Designing a minibinder against a Cellvibrionaceae acyl-CoA thioesterase

A single leucine, on a loop of an acyl-CoA thioesterase from Cellvibrionaceae, lies at the heart of the site that this 93-residue minibinder is modelled to cover. Every structure and binding effect described here comes from prediction, and none from measurement.

The target sequence is: MLQPVAGQKIISETRMQIPFFDVDSLNIVWHGNYCKYFEVARCELLDKIGYDYTTMRDTGFAFPIVEMKIKYILPLRFQQNVLVRVELLEWEHRLKCDYKILDAETLAVHTTATSIQAAVALGDQHLQLVCPSVFTDKVAQYQMKLAEGALQ

The starting binder is: SEINRRIMDYFKRNYPDQADILRDILEIALAFAEAGIPVVYPSRQRPPNPSPDSAGILEFFQLFYENNPGATPDGVVELTADDFRELLELLAE

That leucine is the target's Leu129. The binder's first strand forms backbone hydrogen bonds with it and with Leu127, while the binder's second and third helices meet the target's Val66, Glu92 and His93. Each step makes one edit to the working design, the best so far, and is compared with it.

What does N49R do in a binder loop? The calculation is indifferent, so Asn49 stays. The asparagine hydrogen bonds to the target's Gln3, whereas arginine only grazes the target's Glu92. That hydrogen bond appears to matter little.

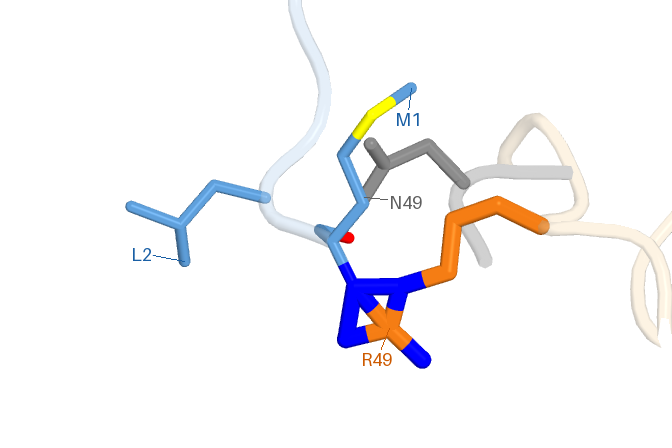
N49R near target Met1 and Leu2, with the old binder laid onto the new pose, the old side chain gray, the new one orange and target residues blue. In every panel, a dashed line is a polar contact in that particular model; the text counts only contacts that most of the models share.

How does D24E fare in the binder's second helix? It is favored by the calculation and enters the working design. Aspartate hardly reaches the target's Arg94, but glutamate forms a salt bridge with it. The extra methylene probably brings the same negative charge within pairing distance.

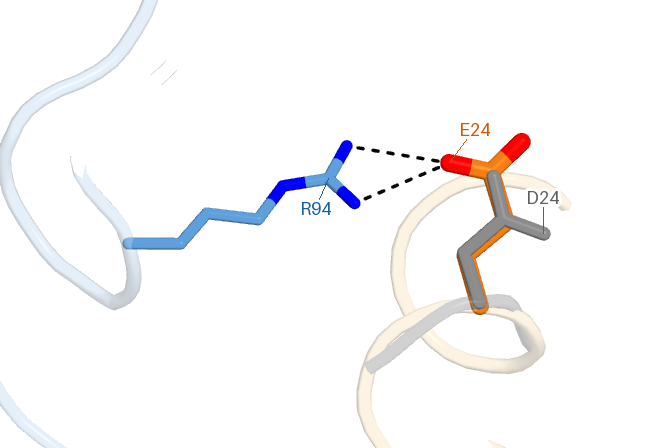
D24E beside target Arg94.

What comes of I37H, in the loop before the binder's first strand? The calculation disfavors it, and Ile37 remains. Isoleucine brushes the target's Gln125 and Leu127, while histidine brushes only Gln125. A polar ring may be a poorer neighbor for the leucine, though such faint contacts make this uncertain.

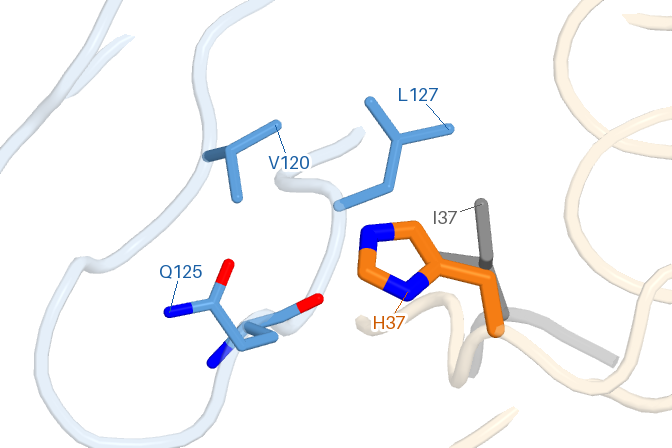
I37H with target Val120, Gln125 and Leu127.

Does P48A, in a binder loop, make a difference? The calculation rates both versions about equally, and the proline is kept. It has no lasting contact with the target, and alanine merely skims the target's Asp137, so little changes at the interface.

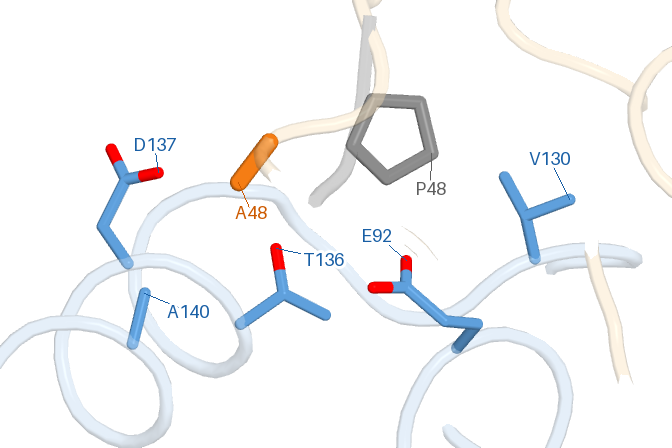
P48A with target Glu92, Val130, Thr136, Asp137 and Ala140.

What happens when E24K reverses a charge on the binder's second helix? This edit is strongly disfavored by the calculation, so Glu24 stays. The salt bridge to the target's Arg94 disappears, and the lysine sits near the target's Lys69. An attraction has likely been traded for a repulsion.

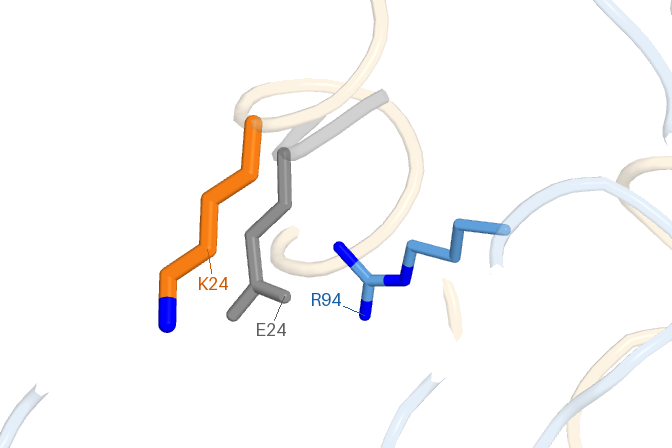
E24K beside target Arg94.

How does the binder's second strand respond to L79T? The calculation finds little difference, and Leu79 is retained. Leucine rests against the target's Leu129. The smaller threonine makes no consistent target contact, but the binder's Tyr65 now meets Leu129, which may make up for the loss.

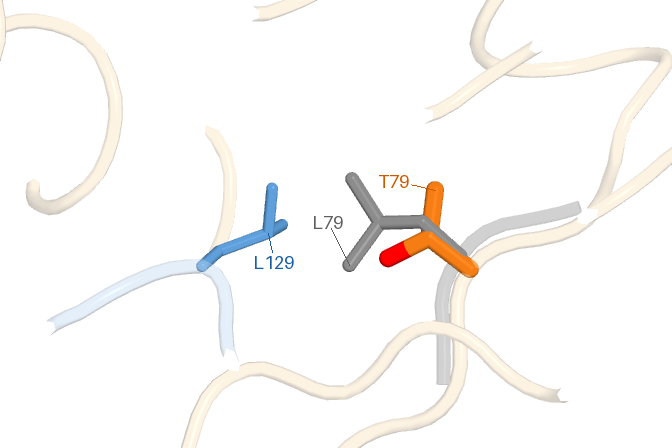
L79T near target Leu129.

What is the effect of I21F, in the binder's second helix? The calculation disfavors it heavily, leaving Ile21 in place. Isoleucine lightly touches the target's Glu90 and Arg94. Phenylalanine presses against both, while the binder's Ser54 loses its packing against the target's Glu92. The ring may crowd these charged residues and shift the binder.

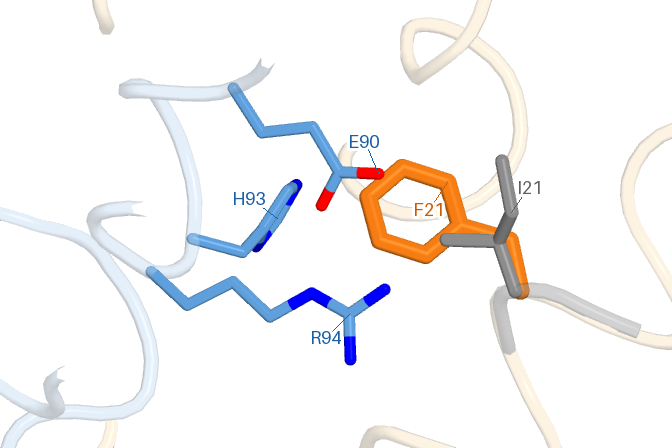
I21F with target Glu90, His93 and Arg94.

And E24I, which puts a hydrocarbon side chain on the same helix? It is strongly disfavored by the calculation and is dropped. Isoleucine cannot reproduce glutamate's salt bridge with the target's Arg94, and the variant cannot be placed on the target with confidence. Together with the aspartate and lysine results, this suggests that the position needs both negative charge and reach.

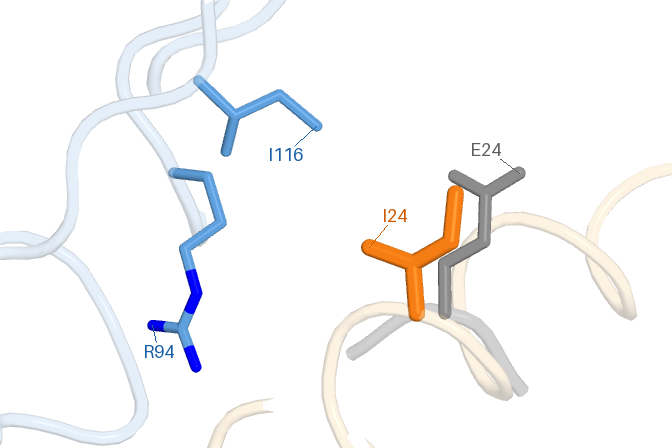
E24I with target Arg94 and Ile116.

What does one added hydroxyl do in F32Y, further along that helix? The calculation disfavors the tyrosine, so Phe32 stays. Phenylalanine lies against the target's Val66 and Leu127, but tyrosine keeps only the Leu127 contact. The polar hydroxyl probably suits this hydrophobic patch poorly.

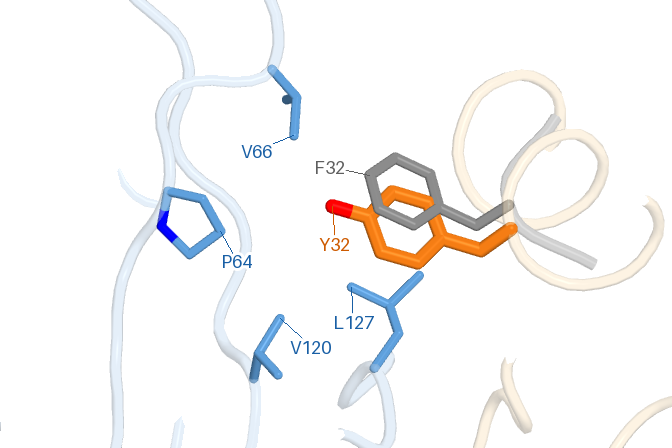
F32Y with target Pro64, Val66, Val120 and Leu127.

How does I25F, also in the second helix, compare? It is disfavored by the calculation, and the working design keeps Ile25. Isoleucine leans on the target's His93, and phenylalanine extends that contact to Arg94 and Leu129. The contacts alone do not explain the result, but they show that touching more of the target need not improve predicted binding.

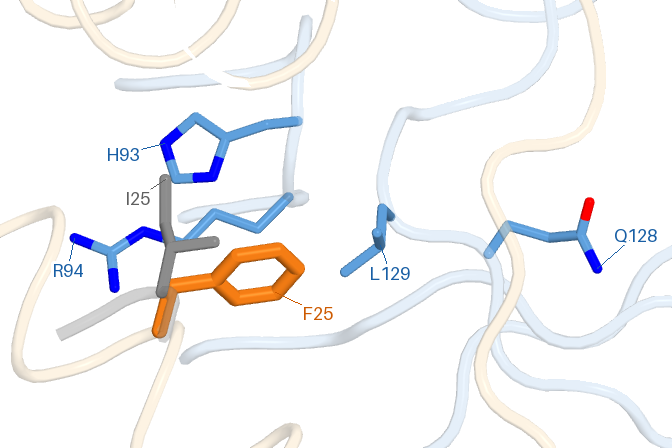
I25F with target His93, Arg94, Gln128 and Leu129.

What follows from Q45W, in the loop after the binder's first strand? The calculation comes out about even, and Gln45 remains. Glutamine hydrogen bonds to the backbone of the target's Cys131, whereas tryptophan lies against the target's His93 and Val130. The binder's Pro48 also gains packing against target Thr136, while its Ser54 loses packing against target Glu92. These gains and losses may cancel.

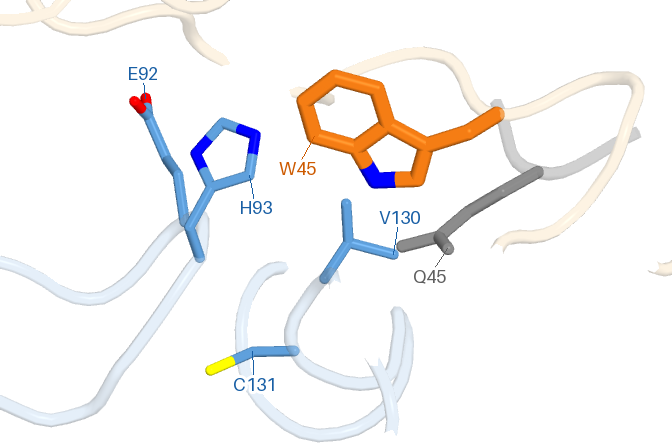
Q45W with target Glu92, His93, Val130 and Cys131, with the old binder laid onto the new pose.

Where does V39E lead, in the binder's first strand? The calculation strongly disfavors it, so Val39 is kept. Valine nestles against the target's Leu127 and Leu129, and with glutamate the prediction settles on no reliable arrangement. Burying a charge against these leucines is probably costly, and glutamate is also less inclined than valine to form a strand.

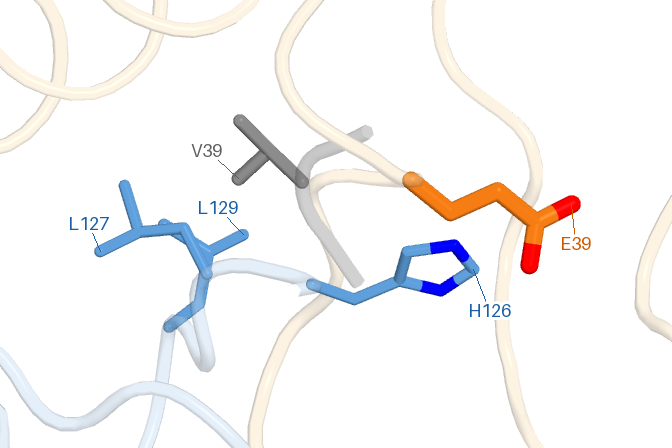
V39E with target His126, Leu127 and Leu129, with the variant laid onto the earlier design's pose.

What about P42K, further along that strand? The calculation favors it, and Lys42 joins Glu24 in the working design. Proline at this stage only skirts the target's Gln128 and Val130, and lysine holds no steady target contact, so the contacts do not account for the gain. Removing proline's backbone constraint may help the strand settle.

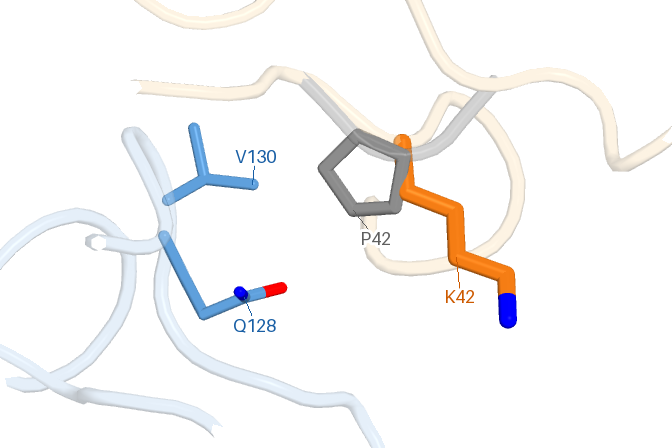
P42K with target Gln128 and Val130.

Does F11M, in the binder's first helix, matter? It is favored by the calculation and is carried forward. Neither side chain has a stable contact with the target, but the binder's Lys42 now hydrogen bonds to the target's Gln128 and packs against it. The effect is presumably indirect, perhaps through a small adjustment of the binder's fold.

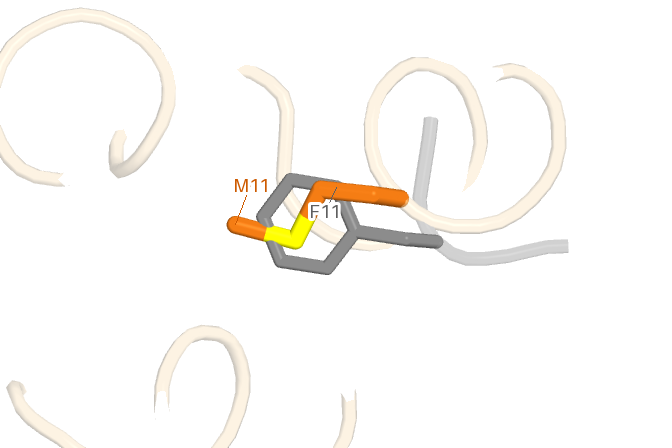
F11M, with no target residue close enough to be drawn.

How does L79Q fare in the binder's second strand? It is sharply disfavored by the calculation, and Leu79 stays. Glutamine gives up leucine's contact with the target's Leu129. The binder's Val40 gains packing against target Gln128, but its Lys42 loses packing there, and its Gln45 no longer rests on target Val130. Threonine also lost the Leu129 contact at little cost, albeit in an earlier working design, so that loss alone is an unlikely explanation. The longer polar side chain may unsettle its surroundings, and this time Tyr65 gains no compensating contact.

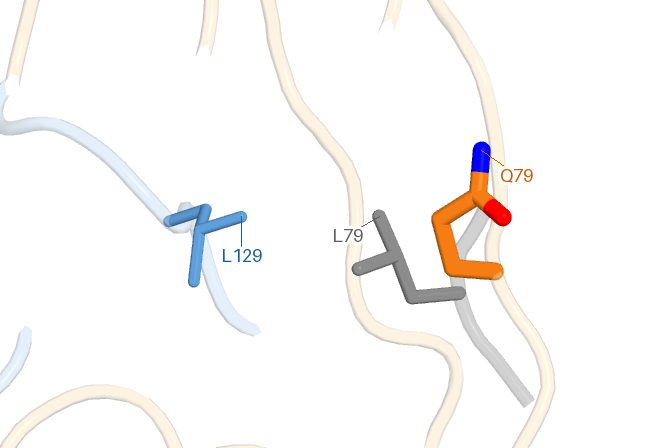
L79Q near target Leu129.

The best design overall carries F11M/D24E/P42K. The calculation strongly favors it over the start, and its interface is predicted with confidence.

Its sequence is: SEINRRIMDYMKRNYPDQADILREILEIALAFAEAGIPVVYKSRQRPPNPSPDSAGILEFFQLFYENNPGATPDGVVELTADDFRELLELLAE

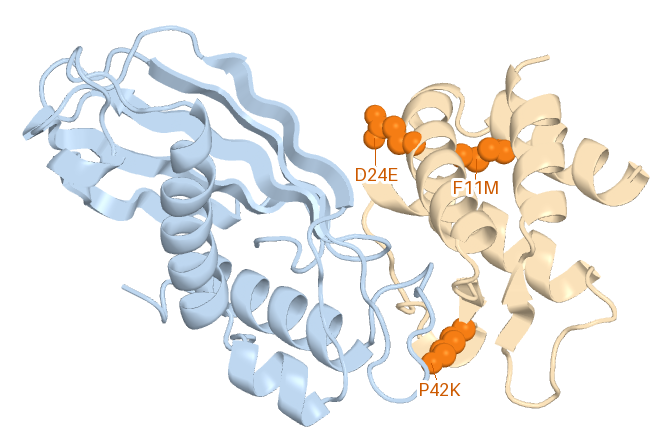
The whole final complex, with the target pale blue, the binder pale orange and the side chains that differ from the start as orange spheres.

What, then, does this target want from a binder? The predictions favor a strand whose backbone pairs with the target's Leu127 and Leu129, through binder Pro38 and Val40, surrounded by hydrophobic side chains. The binder's Val39, Tyr41, Phe61, Leu79 and Phe84 gather around Leu129, while its Ile28 and Phe32 cover the target's Val66. Around this core, the predictions favor glutamate at binder position 24 to reach the target's Arg94, lysine at 42 beside the target's Gln128, and methionine at 11, away from the interface. The binder's Ser51 and Ser54 hydrogen bond to the target's Glu92, and its Gln45 to the target's Ser133, although the serines were never varied and tryptophan does about as well at 45.

The predictions disfavor lysine or isoleucine at binder position 24, phenylalanine in place of isoleucine at 21 or 25, and more polar replacements near the target's leucines: tyrosine at 32, histidine at 37, glutamate at 39 and glutamine at 79, where threonine is nonetheless tolerated.